# Mutational analysis of a nanobody designed against a GreA/GreB C-terminal domain

Target, a transcription elongation factor GreA/GreB C-terminal domain-containing protein from Bacteria candidate phyla: MNQKVQTKNNSNSTIKIGIPFTCKNSLGKNYTFTIVPEKDSDIYHNKISAYSALGKAILDKSIGEKTKVEAPGGKYEVKILKILNRYG

Starting binder, a 120-residue nanobody (VHH): EVQLVESGGGLVQPGGSLRLSCTTSTSVFSDYIMGWYRQAPGKQRELVASILSERNIKYADSMKGRFTISRDNARNTVFLEMNNLTTEDTAVYYCNAFYFHPLSGSKNYWGQGTQVTVSS

Predicted complex (target, then binder):
């Protein structure tokens, strides 16, 4: 099947505010986060700001993309595994 | 690395008010839980207030509604408004920036402190 015939537009596979996503680090460990408005940021519940180091690096990226994150705790790479938009 | 510059301390009479400010040198200020701690002579350093976001603020129980923490992320600044001060609020007040992320670990930075003295 031609990839242009996907049922949802190209935004279906990209990370968006409010939509949970799963990523993995270079060691293969999986994590789930949601990008939220800055006033609702809460890392202890996996809610990150679009202005955070991870949020800046991963917003609008697609499933399968790798990106480097320059965070206060150190530099790391993540790969996008899933975008959970089918639940809302 | 991350530098924290406190200002706004000084000498004030009981019942007075002060506003502390702390400006940081980071491009990812929103990643930090910002806080104010204080240490009076002969006592351990104690939390006064901390803020990650508008909906994630913590105050020490002893504040009695007299202190307000806030942040201006556009200016990389955290504030502590202190009202109805008493001599028991005399301490060195320290700005703190705490970073934690499951993907990258944690970092903790302290300012040099600013003296607040409440005396008649």
């Amino acid at each position: 099947m031609n990839q242009k015939v996907q049922t949802k537009n190209n935004s279906n596979s990209t990370i968006k505010i409010g939509i949970p996503f799963t990523c993995k680090n270079s060691l293969g460990k999986n994590y789930t986060f949601t990008i939220v408005p800055e006033k609702d940021s809460d890392i202890y519940h996996n809610k990150i700001s679009a202005y955070s180091a991870l949020g800046k690096a991963i917003l609008d990226k697609s499933i399968g993309e790798k990106t480097k994150v320059e965070a206060p705790g150190g530099k790391y790479e993540v790969k996008i595994l899933k975008i959970l938009n089918r639940y809302g | 690395e991350v530098q924290l510059v406190e200002s706004g301390g000084g000498l004030v009479q009981p019942g007075g008010s002060l506003r502390l400010s702390c400006t940081t040198s980071t491009s990812v200020f929103s990643d930090y839980i910002m806080g104010w701690y204080r240490q009076a002579p002969g006592k351990q350093r104690e939390l006064v207030a901390s803020i990650l976001s508008e909906r994630n603020i913590k105050y020490a129980d002893s504040m009695k509604g007299r202190f307000t923490i806030s942040r201006d992320n556009a200016r990389n600044t955290v504030f502590l408004e202190m009202n109805n001060l008493t001599t028991e609020d005399t301490a060195v007040y320290y700005c703190n920036a705490f970073y934690f992320h499951p993907l990258s670990g944690s970092k903790n930075y302290w300012g040099q402190g600013t003296q607040v003295t409440v005396s008649s």

The site had three parts. The binder's CDR2 met a largely polar target stretch from E38 to Y44, while CDR1 lay against target Y51, S52, A53, K56 and P72. CDR3 covered the target's P72–G73 loop and a hydrophobic patch formed by Y31, F33, I43, Y76 and V78. Residues are numbered sequentially along each chain, without an antibody numbering scheme.

All structures were predicted, and each outcome came from comparing computed interfaces rather than from measurement. Each mutant was built on and compared with the baseline, the best design at that point.

## 1. Y99H

The CDR3 mutation Y99H ranked far worse than the starting design and was discarded. Y99 had rested against target P72 and G73, whereas the mutant could not be placed reliably on the target. Aromatic rings stack well on proline, and the smaller, more polar histidine may have been a poor substitute.

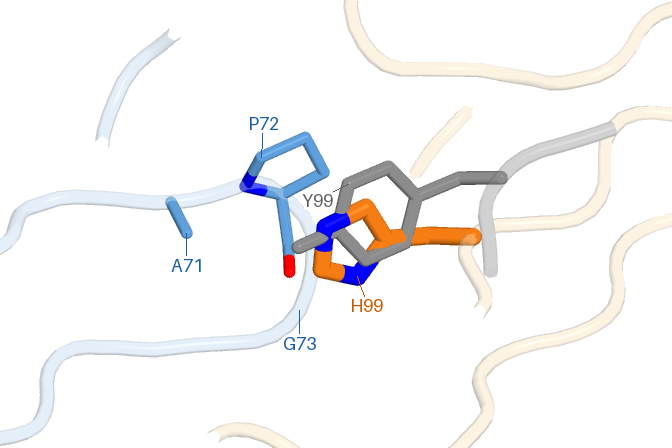
Y99H beside target A71, P72 and G73, with the old side chain in gray, the new one in orange and target residues in blue. Here and below, any dashes link polar atoms that lie close in one sampled model; the text follows the consensus of the predictions, so the two can differ.

## 2. L52V

Predicted binding improved with L52V in CDR2, and this mutant became the baseline. Leucine had packed against target S41 and D42, while valine only grazed these residues and I43. Binder R55 gained packing against target K39. The shorter, β-branched side chain may have let the rest of CDR2 settle more favorably.

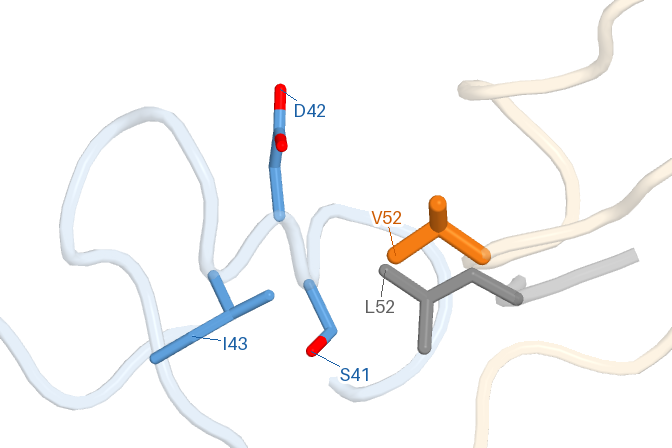
L52V with target S41, D42 and I43.

## 3. F100K and L103F

The CDR3 double mutant F100K/L103F outperformed the baseline in silico, and both mutations were carried forward. F100 had contacted target I43 and Y44, whereas lysine only brushed I43. F103 retained the leucine's contacts with target N25, Y31, F33, Y76 and V78 and extended to C23 and K24. Binder D31 also gained contact with target P72. Fuller coverage of the hydrophobic patch was a plausible cause, but neither mutation was tested alone.

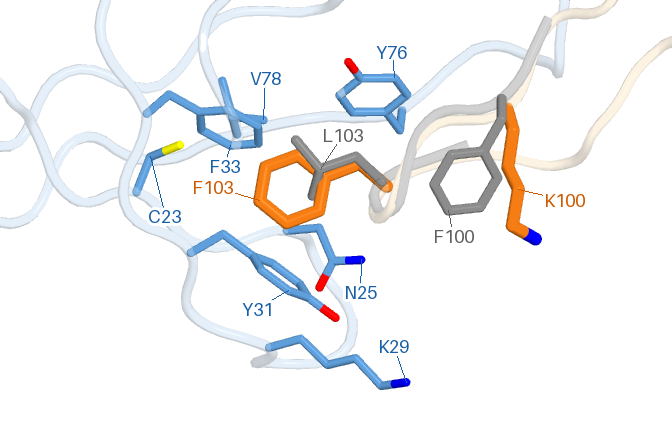
L103F and F100K, with target C23, N25, K29, Y31, F33, Y76 and V78.

## 4. V52I

V52I ranked better and gave the new baseline. Valine, which by this stage lay against target Y44, was replaced by a side chain that reached both Y44 and D42. Isoleucine keeps the β-branch and adds one carbon, so it probably extended the packing while preserving a suitable shape near the backbone.

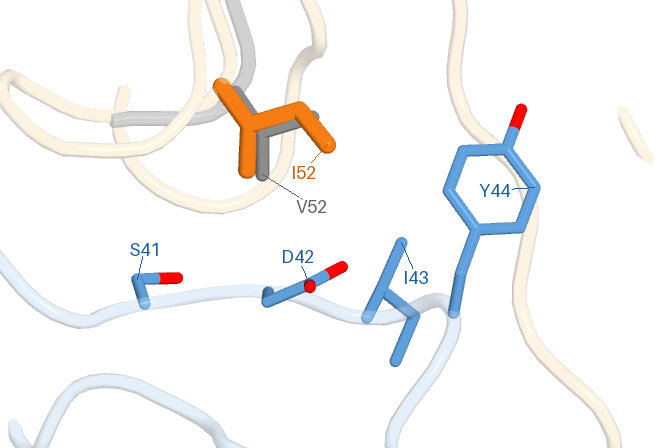
V52I with target S41, D42, I43 and Y44.

## 5. R55W

The CDR2 mutant R55W was predicted to bind far worse and was not kept. Despite lying near the like charge of target K39, R55 had packed against it, shared a backbone hydrogen bond with it and formed a salt bridge with target D40. Tryptophan made only glancing contact with either. Packing of binder D31 on target P72 and binder I52 on target D42 also disappeared. The bulky, neutral ring could not replace the charge pair and may have displaced the loop.

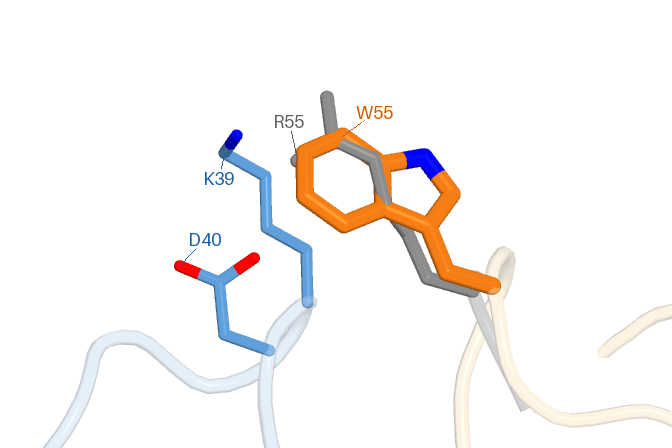
R55W next to target K39 and D40.

## 6. D31Q

D31Q in CDR1 sharply reduced predicted binding, leaving the baseline unchanged. D31 had packed against target S52 and P72 and hydrogen-bonded to the backbone of A53. A short carboxylate is well suited to accepting a bond from a backbone amide at the start of a helix, and the longer, neutral glutamine may have fitted poorly. The mutant gave no dependable binding geometry with which to check this.

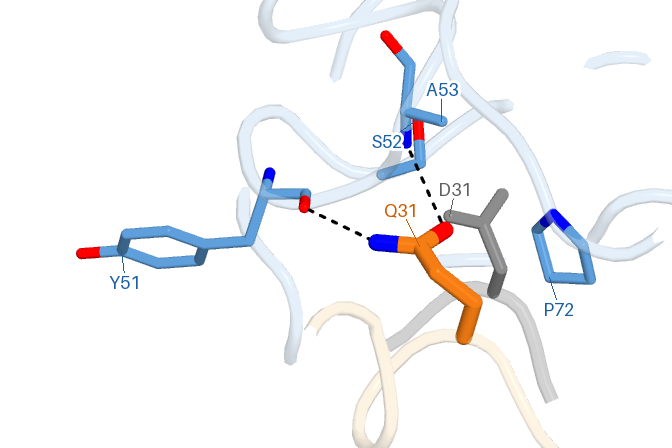
D31Q with target Y51, S52, A53 and P72.

## 7. S30T and I52V

Combining S30T in CDR1 with the reversion I52V ranked worse, and neither was retained. S30 had rested on target Y51, while threonine hydrogen-bonded to the backbone of Y51 and S52. Valine exchanged the isoleucine's packing on target D42 and Y44 for marginal contact along S41–Y44. Given mutant 4, the reversion alone could have explained the decline, so the effect of S30T remained unresolved.

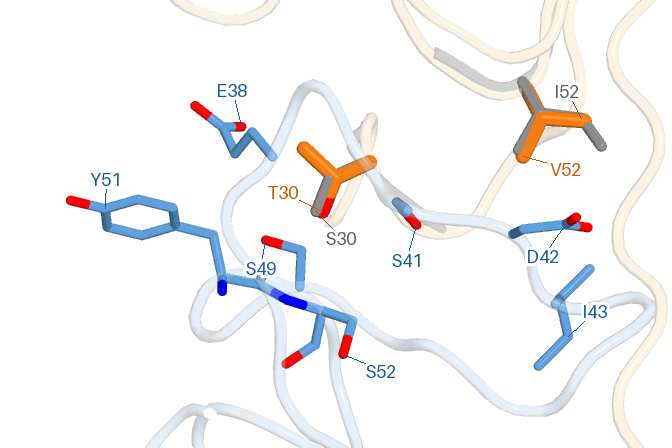
S30T and I52V, with target E38, S41, D42, I43, S49, Y51 and S52.

## 8. S53N

S53N in CDR2 underperformed the baseline by a wide margin in silico and was dropped. Serine had packed against target K39 and S41 and hydrogen-bonded to their backbones. Asparagine kept those bonds and added bonds to the target's E38 backbone and S41 side chain, but no longer packed on S41. Its binder neighbors also suffered: I52 lost target D42, E54 lost target K39, and R55 lost its backbone bond to K39. The larger residue apparently gained hydrogen bonds at the expense of the whole loop's fit.

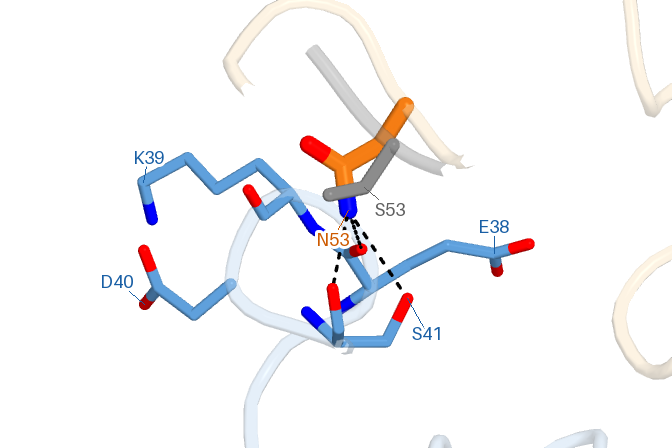
S53N against target E38, K39, D40 and S41.

## 9. Y99W

Y99W was expected to hurt binding, so tyrosine stayed. Tryptophan preserved the contacts with target P72 and G73 and added A71. Elsewhere, binder K100, H101 and P102 gained target I43, Y76 and L54, respectively, but H101 left target F33 and I43, and binder V28 left target A53. The larger ring seemed to rearrange CDR3 in a way that the new contacts did not repay.

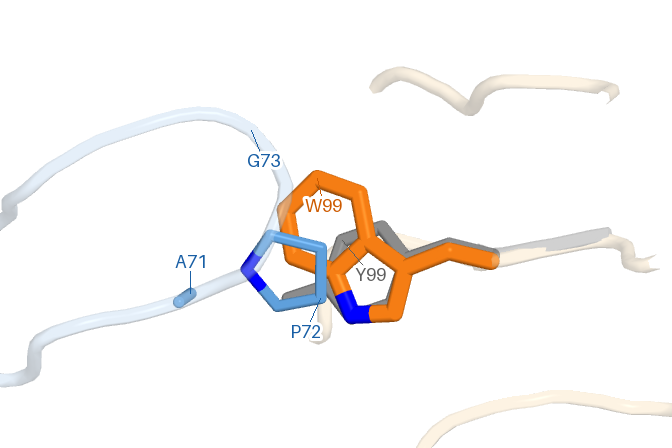
Y99W with target A71, P72 and G73.

## 10. S53N and G105F

S53N paired with the CDR3 mutation G105F ranked worse than the baseline and was set aside. Asparagine made the same extra hydrogen bonds as in mutant 8, with the same losses at binder I52, E54 and R55. G105 had skimmed target G73, and phenylalanine found no consistent partner, although binder K100 and H101 gained target I43 and Y76, respectively. The decline was smaller than with S53N alone, so G105F may have compensated indirectly.

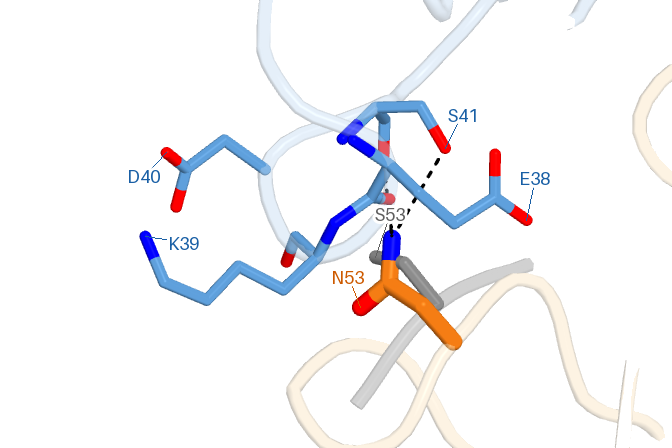
The S53N mutation of the double mutant, with target E38, K39, D40 and S41.

## 11. Y99F and S104T

Predicted binding was reduced by the conservative CDR3 pair Y99F/S104T, which was not adopted. Like their predecessors, F99 lay against target P72 and G73, and T104 against target G73 and Y76. Binder H101, however, lost contact with target I43. The contacts did not reveal whether the missing hydroxyl at 99, the added methyl at 104 or both were responsible.

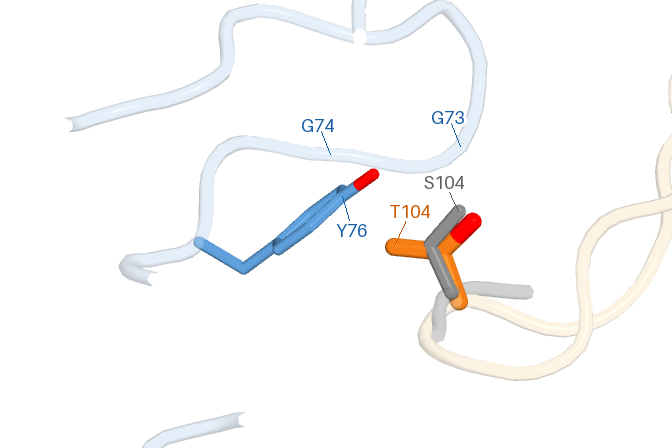
S104T near target G73, G74 and Y76.

## 12. Y99I

The Y99I mutant ranked far worse, and the baseline stood. Isoleucine kept the tyrosine's contact with target P72 but lost G73. Binder H101 moved from target F33 and I43 to pack against and hydrogen-bond with Y76, which binder S104 no longer contacted. Together with the other substitutions at 99, this suggested that the position needed a flat ring of about tyrosine's size to span the target loop and support CDR3.

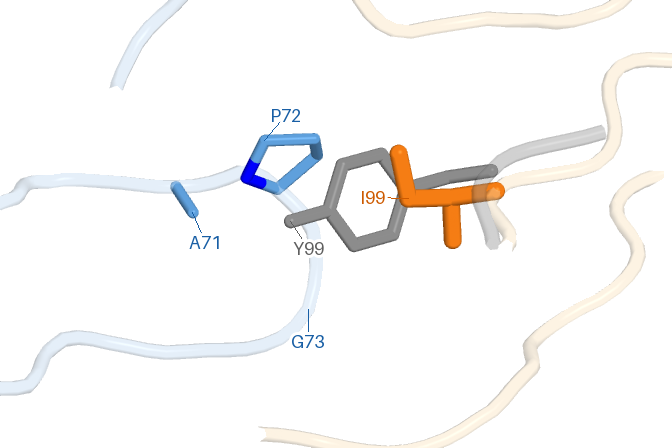
Y99I with target A71, P72 and G73.

## 13. S30W

S30W left predicted binding essentially unchanged, and serine was kept. Tryptophan maintained contact with target Y51 and added packing and a hydrogen bond to target E38, while binder V28 lost target A53. The position evidently had room for a large side chain, but the gains and the loss may have cancelled.

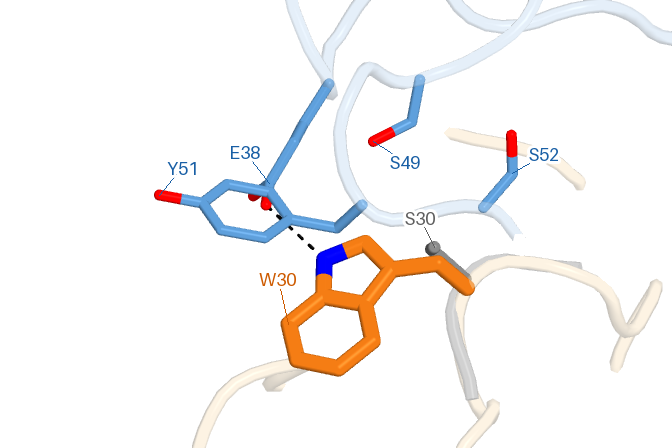
S30W with target E38, S49, Y51 and S52.

## 14. D31Y and K100R

The D31Y/K100R mutant was predicted to bind much worse and was discarded. In the baseline, D31 had engaged target S52, A53 and P72, and K100 had lain against target Y44. No reliable complex emerged for the mutant, so its contacts could not be assigned. The resemblance to D31Q pointed to loss of the aspartate, although a contribution from K100R could not be excluded.

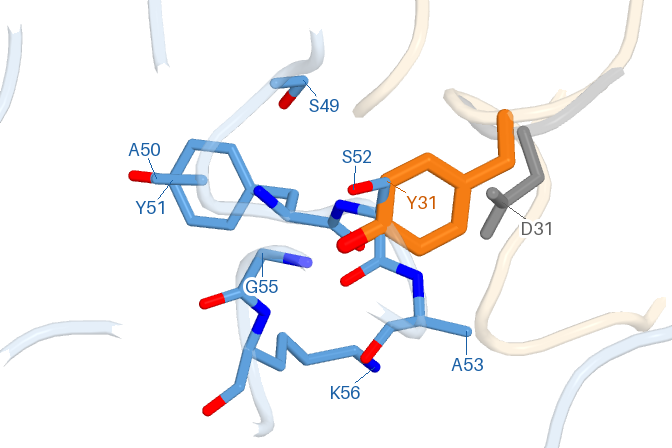
D31Y laid onto the baseline's pose, with target S49–A53, G55 and K56.

## 15. I52L

Restoring the original leucine through I52L ranked far worse, so isoleucine remained. Leucine contacted target D42 but no longer Y44. Binder R55 lost its packing and backbone bond with target K39, and binder N56 lost its hydrogen bond to the backbone of target S41. Because leucine and isoleucine are isomers, and valine had also outranked leucine, β-branching at 52 probably helped to seat CDR2.

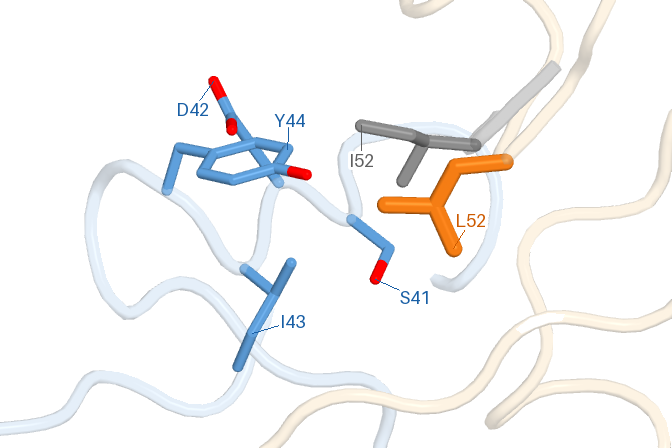
I52L with target S41, D42, I43 and Y44.

## 16. S104Y

S104Y ranked about level with the baseline and was not carried forward. Serine had contacted target G73 and Y76. Tyrosine gave up G73, kept Y76, reached target N25 and L27 and hydrogen-bonded to the backbone of S26. Binder K100, H101 and P102 gained target I43, Y76 and L54, respectively, while binder D31, Y99 and H101 lost target P72, G73 and F33. Contacts appeared to be redistributed without net benefit.

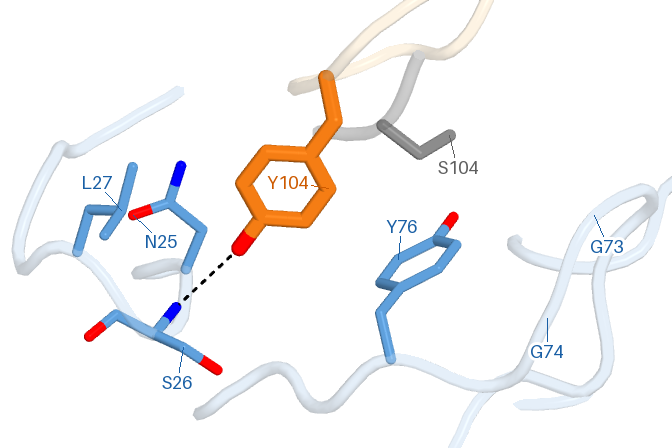
S104Y with target N25, S26, L27, G73, G74 and Y76.

## Final design and target preferences

The best design was mutant 4, which differed from the start by L52I, F100K and L103F. It ranked far better than the starting nanobody, and its interface was predicted with confidence.

Final sequence: EVQLVESGGGLVQPGGSLRLSCTTSTSVFSDYIMGWYRQAPGKQRELVASIISERNIKYADSMKGRFTISRDNARNTVFLEMNNLTTEDTAVYYCNAFYKHPFSGSKNYWGQGTQVTVSS

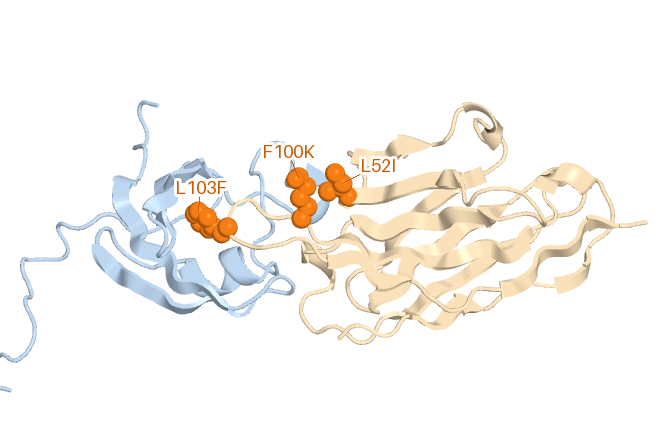
The final complex, with the target in pale blue, the binder in pale orange and side chains that differ from the start as orange spheres.

Along the target's E38–Y44 stretch, the predictions favored a closely seated CDR2. This meant a β-branched residue at binder position 52, preferably isoleucine, a small serine at 53 bonding to the target backbone, and arginine at 55 pairing with target D40. In CDR1, they favored aspartate at 31, bonded to the backbone of target A53.

In CDR3, the predictions favored tyrosine at 99 across target P72 and G73, with binder H101, P102 and F103 covering the hydrophobic patch. The benefit of phenylalanine at 103 was seen only together with lysine at 100. Binder positions 30 and 104 accepted large aromatic residues without predicted gain.

The changes to avoid in the binder were replacing D31 or Y99, leucine at 52, asparagine at 53 and tryptophan at 55. Extra contacts at one residue tended not to help when others lost theirs, and the predictions favored side chains that improved the fit while leaving the surrounding packing and backbone hydrogen bonds intact.